# Designing a minibinder for an Alphabaculovirus endonuclease

How should a small helical protein cover a surface that mixes positive charges, exposed backbone groups and nonpolar side chains? Each calls for different chemistry, and any polar group that loses its water needs a new partner. This is the problem posed by an endonuclease, or possibly one domain of it, from an unclassified Alphabaculovirus.

Target sequence: MFDNRLYSIYIIQTDKNQYYTGITSNVKKRFQQHVNGNGAKFLKCKNKIELVFQTPYTMCLSCSLKVEKKIKKRTKAFKIKLIKGCVDITKLVPPICRKRLCK

Starting binder, 77 residues: PEEVVDILIEGIQDIATYDDADSRSESGDDILSIVKDLGLSGSKRILAALRRLAEKIRKEEFAEYLLEEVDEMEKQN

A model of the two together, with the target as the first chain:
Amino acid sequence: MFDNRLYSIYIIQTDKNQYYTGITSNVKKRFQQHVNGNGAKFLKCKNKIELVFQTPYTMCLSCSLKVEKKIKKRTKAFKIKLIKGCVDITKLVPPICRKRLCK
Amino acid sequence: PEEVVDILIEGIQDIATYDDADSRSESGDDILSIVKDLGLSGSKRILAALRRLAEKIRKEEFAEYLLEEVDEMEKQN
Repeated sequence: MFDNRLYSIYIIQTDKNQYYTGITSNVKKRFQQHVNGNGAKFLKCKNKIELVFQTPYTMCLSCSLKVEKKIKKRTKAFKIKLIKGCVDITKLVPPICRKRLCK
Repeated sequence: PEEVVDILIEGIQDIATYDDADSRSESGDDILSIVKDLGLSGSKRILAALRRLAEKIRKEEFAEYLLEEVDEMEKQN
């Protein structure tokens, strides 16, 4: 099986000021799943969630997982900087996917 | 090819290295979604990797949920 899909990294903020970081090939669909209670277990009991960040769909699965790993090993303050546009996420992207970002 | 399965297994293994249970559950839920979207719910290699993750985090609430999801995927395939 071969995956030609491109992925976005996205961040959801809860009404308790918690941040959920995720990866998907369709942010709108995945976010709606979270809103409907059909998504992540962590988000099912939250009444108010907001999509506060997403990347363009430019990364393959492998690169998106590596970037997500880097983000999840960082602090909440780093995630806030990312949401505010103070961090250049392309600097976290492996070289193989950087070519797509240049277009 | 099995390249996508290899990529997902590595991602699953990486989850156990995260610093807190919330990060592990977040990544676990997203990987479950990706596995289903790609039609890989029947992959014995992926199901085994998810069970190994659940064992590594067996004290966390997410582990029971993860095993339930794996059992359901196995039953439907």

All the structures and binding outcomes here come from computation, and none has been measured. Mutations are always in the binder, and each design is made from and compared with the best so far, called the working design.

## Helix 2 and its polar surroundings

Q: What happens when T17M, in helix 1, is combined with I34E, in helix 2?

A: Predicted binding is weaker. Binder I34 rests against target I23 and L61, whereas glutamate pairs with target R5 and hydrogen-bonds to Y7. Methionine loses the threonine's marginal contact with target K73. The new polar bonds may not repay the lost nonpolar packing, though either mutation could be responsible.

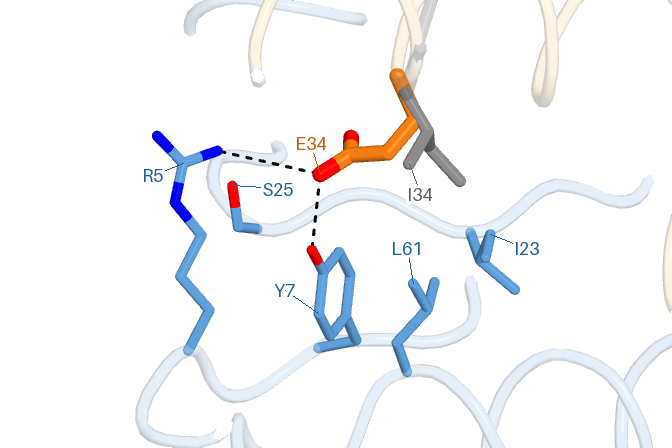
I34E, with the old side chain in gray, the new one in orange, and target R5, Y7, I23 and L61 in blue. Dashes in these pictures mark polar contacts in a single prediction; a bond that most other predictions lack is treated as absent in the text.

Q: How does D37V, late in helix 2, fare?

A: It is predicted to be severely damaging. Binder D37 hydrogen-bonds through its backbone to target R5, but with valine no reliable binding arrangement emerges. A β-branched side chain may fit poorly at this end of the helix.

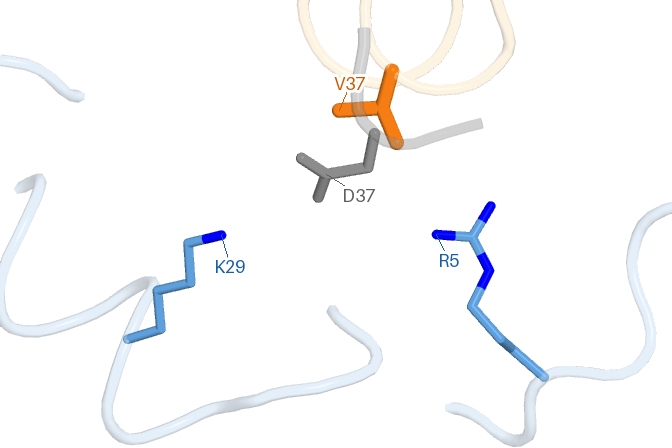
D37V beside target R5 and K29.

Q: What does the charge reversal E26K do in helix 2?

A: The design is inferior by the score. Binder E26 hydrogen-bonds with target Y20 and the T21 backbone, and forms a salt bridge with K72. Lysine gives up these bonds, although it reaches the target's Y19 backbone and lies against Y20 and F42. A positive charge is probably unwelcome so near target K72.

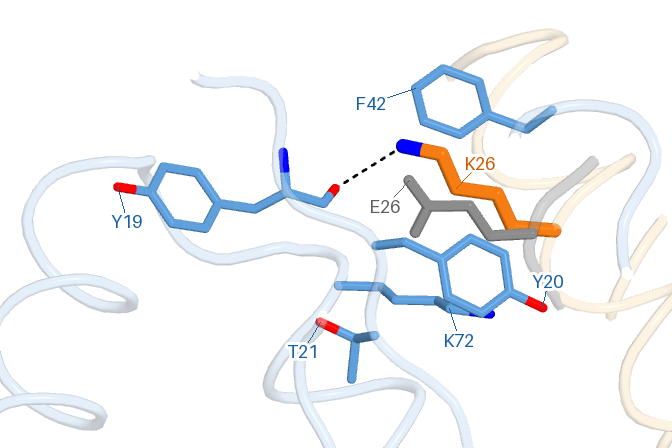
E26K among target Y19, Y20, T21, F42 and K72.

Q: What about L38R, at the end of helix 2, with E61I, in helix 4?

A: The pair is predicted to be neutral. Like the leucine, arginine leans on target R5. It adds a salt bridge to target D3 and a hydrogen bond to Y7, but brings two positive charges together. Isoleucine loses the salt bridge to target K41, and several hydrogen bonds disappear elsewhere. Gains and losses may cancel.

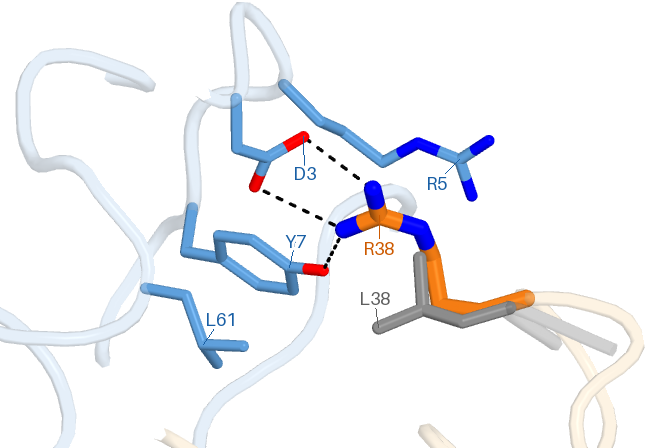
L38R near target D3, R5 and Y7.

Q: What follows from removing a side chain with D37G?

A: The mutation is predicted to be tolerated, with essentially no change. Glycine keeps the backbone hydrogen bond to target R5. The aspartate's charge thus seems dispensable, which suggests that valine's trouble lies in its shape.

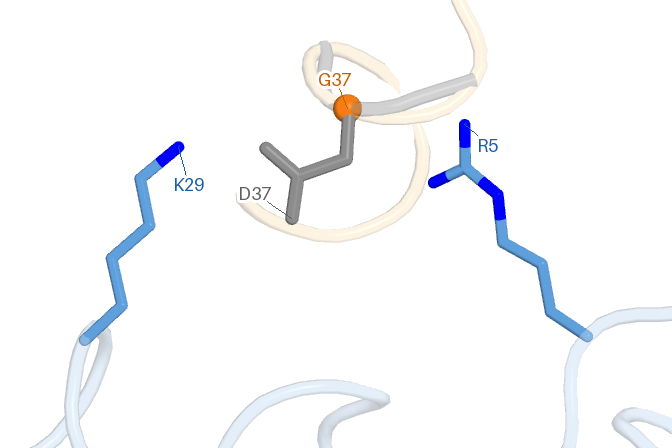
D37G beside target R5 and K29.

## Around the target's L61, L65 and K41

Q: How do L8Y, in helix 1, and I31K, in helix 2, perform together?

A: Predicted binding is much weaker. Tyrosine still meets target L61, and lysine still meets L65 while adding a salt bridge to E68. The contacts alone do not explain the drop. Extra bulk or a partly buried charge could be the cause.

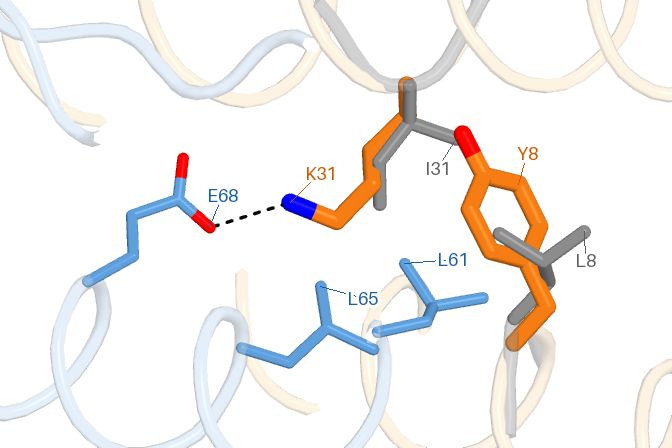
I31K and L8Y with target L61, L65 and E68.

Q: What is the effect of E26L with I31V?

A: The combination is predicted to be strongly deleterious. Leucine abandons the glutamate's bonds to target Y20, T21 and K72 and contacts E68 instead. The shorter valine no longer holds target L65. Polar anchoring and nonpolar packing are lost together, so their costs cannot be separated.

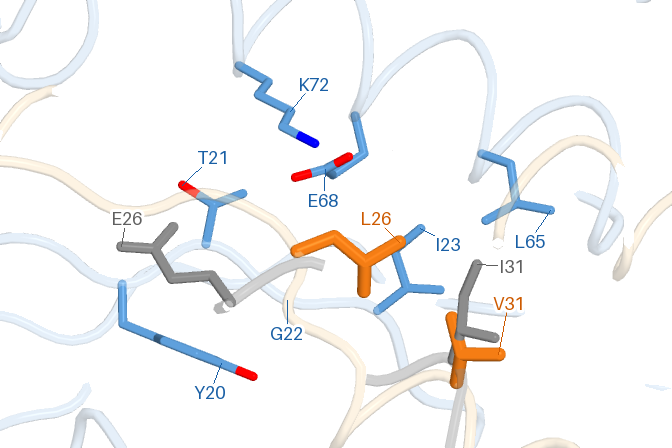
E26L and I31V with target Y20, T21, L65, E68 and K72.

Q: How does E61P, in helix 4, affect the design?

A: Predicted binding is about the same. Proline loses both the packing and the salt bridge with target K41. That ion pair apparently contributes little, perhaps because water solvates both charges well.

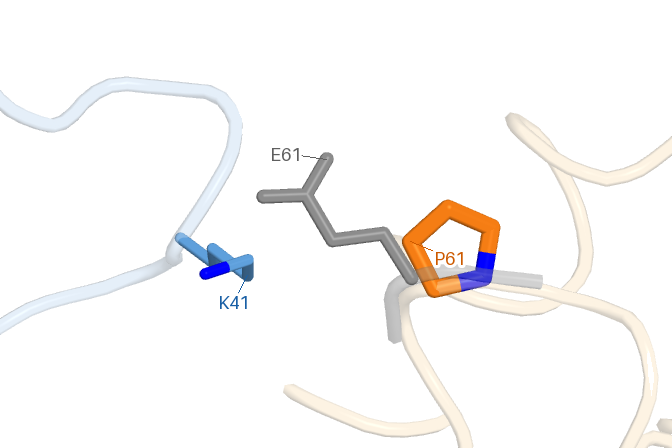
E61P near target K41.

Q: And I7V, in helix 1, with E61S?

A: These are predicted to be tolerated, with no clear gain. Valine retains the isoleucine's contacts with target L61 and S62, so one fewer carbon seems acceptable here. Serine only grazes target K41, again suggesting that the salt bridge is optional.

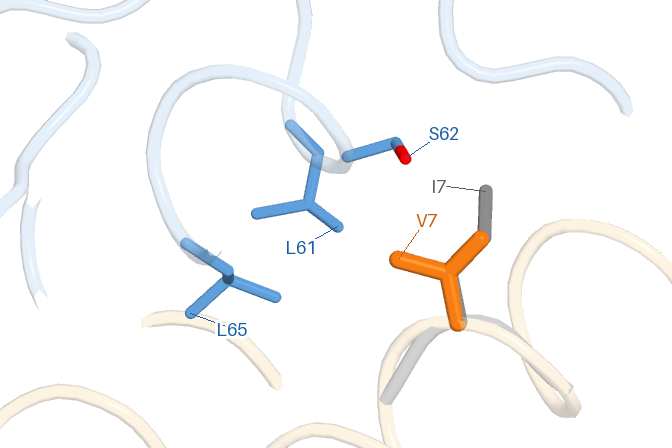
I7V against target L61, S62 and L65.

## Helix 2 and the adjoining loop

Q: What comes of S27T with I34Q, both in helix 2?

A: The pair is predicted to be highly damaging, and the model cannot place the binder with confidence. In the working design, S27 hydrogen-bonds to target K72 and I34 covers target I23 and L61. Threonine adds branching and glutamine brings polarity to a nonpolar patch. Both polar replacements of I34 accompany losses, but neither is tested alone.

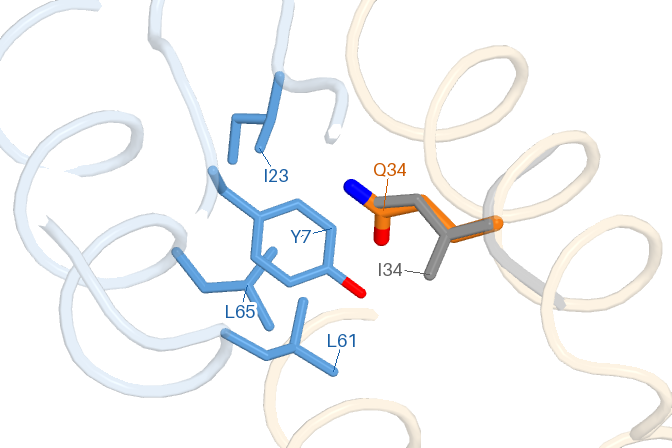
I34Q laid onto the earlier design's pose, with target Y7, I23, L61 and L65.

Q: What does G39I do in the loop after helix 2?

A: The design is far inferior by the score and has no dependable docked structure. Binder G39 makes no lasting contact with the target, so contacts offer no explanation. Glycine may permit a turn that isoleucine cannot adopt.

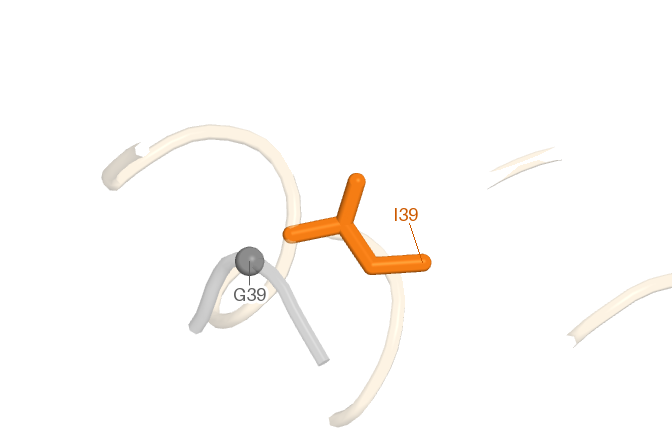
G39I, with no target residue close enough to be drawn.

Q: How does L8K fare alongside I31V?

A: Predicted binding is far weaker, and the binder's placement becomes uncertain. Binder L8 and I31 ordinarily cover target L61 and L65. Charging one and shortening the other plausibly undermines this shared nonpolar patch.

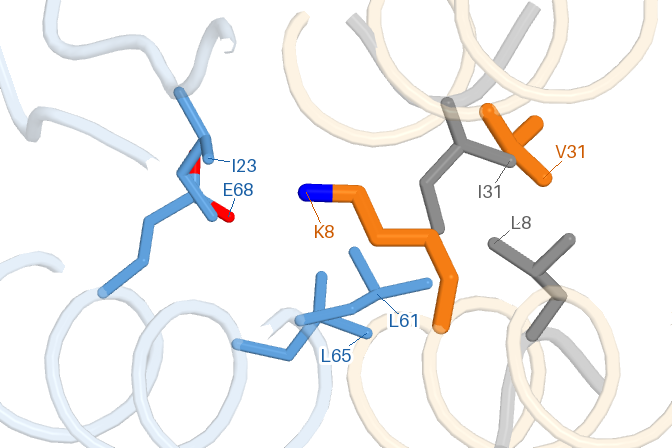
L8K and I31V laid onto the earlier design's pose, with target I23, L61, L65 and E68.

Q: What happens with D30K, in helix 2, and L40H, in the loop?

A: They are predicted to be very deleterious, yielding no trustworthy complex. Binder D30 hydrogen-bonds to target Y10, Y20 and the I23 backbone and pairs with R30, despite sitting near the negative E68. Lysine cannot accept those hydrogen bonds and would repel target R30. Binder L40 has no stable target contact, though its mutation could disturb the fold.

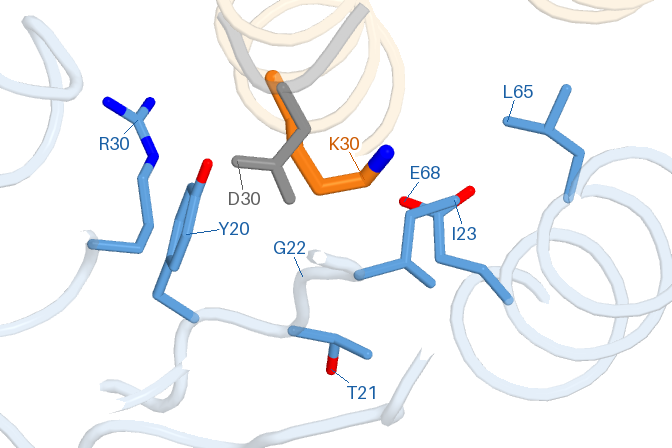
D30K among target Y20, G22, I23, R30 and E68.

Q: What if the same positions take D30P and L40F?

A: Predicted binding is weaker. Proline only brushes the target's stretch from Y20 to I23, losing the aspartate's polar network, and binder D29 loses its backbone bond to target R30. Phenylalanine makes no lasting target contact. The missing carboxylate is a likely cause, although L40 changes too.

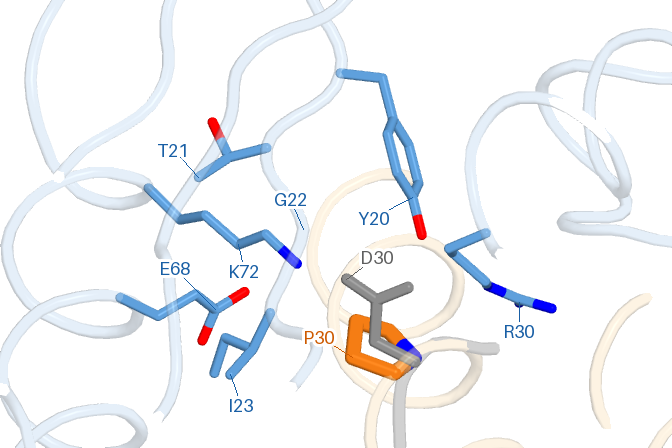
D30P near target Y20, T21, G22, I23 and R30.

## The target's Y20 strand and neighboring helix

Q: What is the result of E26Q?

A: It is predicted to be advantageous, and this becomes the working design. Glutamine gives up the salt bridge to target K72 but keeps the bonds to Y20 and T21. It adds a hydrogen bond to the target's Y19 backbone and packs against F42 and K72 as well as Y20. An amide both donates and accepts hydrogen bonds, which probably suits this strand better than glutamate, lysine or leucine does.

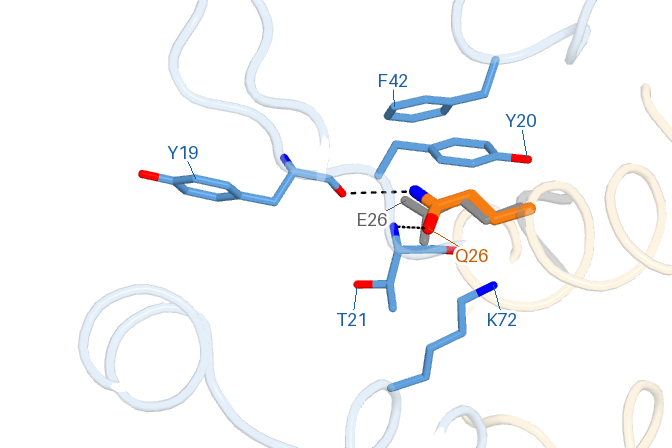
E26Q among target Y19, Y20, T21, F42 and K72.

Q: How does Q26S compare with that design?

A: It is inferior by the score. Serine keeps its hold on target Y20 and hydrogen-bonds to K72, but misses the Y19 and T21 backbones and F42. Binder I31 also slips off target L65. Reach appears to matter as well as polarity.

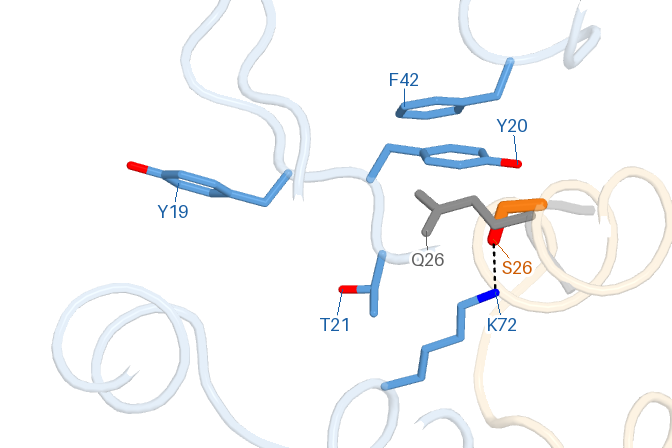
Q26S among target Y19, Y20, T21, F42 and K72.

Q: What does I31Q do on its own?

A: It is predicted to be deleterious. Glutamine scarcely contacts target L65, where isoleucine sits snugly, and binder Q26 loses its backbone bond to target Y20. Together with the lysine and valine designs, this suggests a need for a full-sized nonpolar side chain.

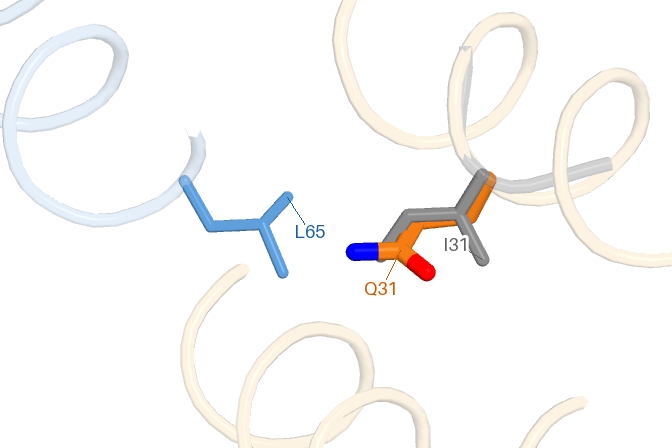
I31Q beside target L65.

Q: And L8Q on its own?

A: Predicted binding is much weaker. Glutamine largely loses the leucine's contact with target L61, and binder Q26 loses its bonds to the target's Y19 and T21 backbones. Leucine may help seat the whole binder, a role that tyrosine and lysine might also fill poorly.

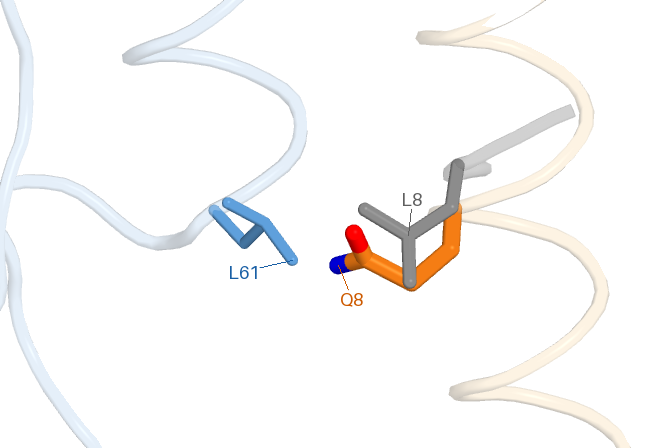
L8Q beside target L61.

## The first turns of helices 1 and 2

Q: What do V4T, in helix 1, and S23D, in helix 2, do together?

A: They are predicted to be beneficial, and both join the working design. Valine lies against target D3, whereas threonine only skims F2, D3 and L61. Aspartate keeps the serine's packing on target K72, adds a backbone hydrogen bond to it and forms a salt bridge with K79. Binder S27 also gains a hydrogen bond to target E68. An acid between two lysines is a plausible source of the gain, but neither mutation is isolated.

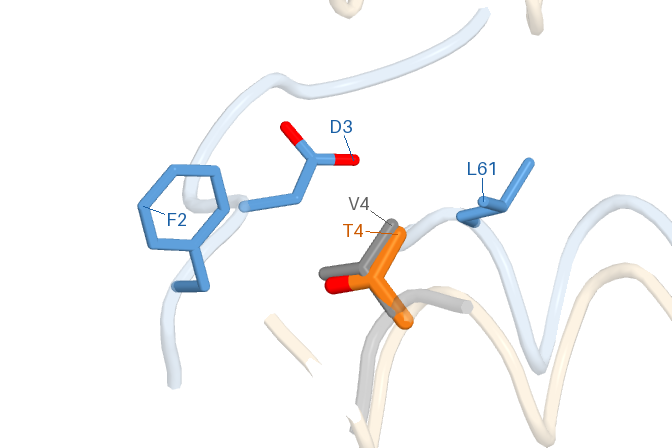
V4T near target F2, D3 and L61.

## What the target wants from a binder

The best design carries V4T, S23D and E26Q. It is far superior to the start by the score, and its interface is modelled with confidence.

Final sequence: PEETVDILIEGIQDIATYDDADDRSQSGDDILSIVKDLGLSGSKRILAALRRLAEKIRKEEFAEYLLEEVDEMEKQN

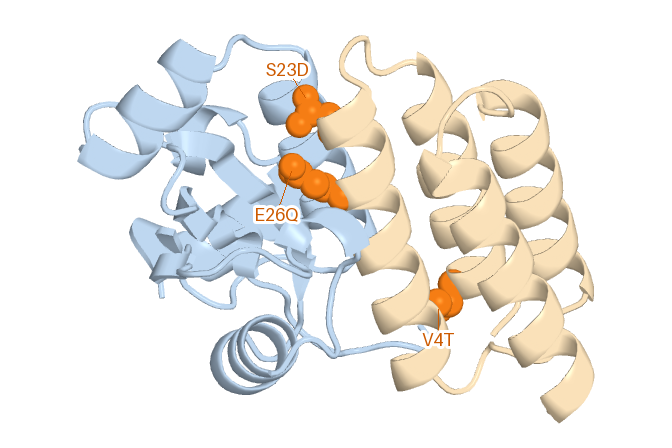
The final complex, with the target in pale blue, the binder in pale orange and the side chains that differ from the start as orange spheres.

The predictions favor nonpolar side chains at binder L8, I31 and I34, covering the target's L61, L65 and I23. The evidence is direct for L8 and I31, and comes from paired mutations for I34. Beside this patch, they favor glutamine at binder position 26 to bond with the target's Y19 to T21 backbone. Paired mutations also support aspartate at position 30, facing target Y10, Y20 and R30, and at position 23, facing target K72 and K79.

There appears to be more freedom at binder position 61, and room for valine at 7, glycine at 37 and arginine at 38. The predictions argue against lysine at 26 or 30, polar residues in the nonpolar patch, valine at 37 and isoleucine in place of G39. A new salt bridge is no guarantee of stronger predicted binding, and close packing and well-matched hydrogen bonds appear to be the better guides.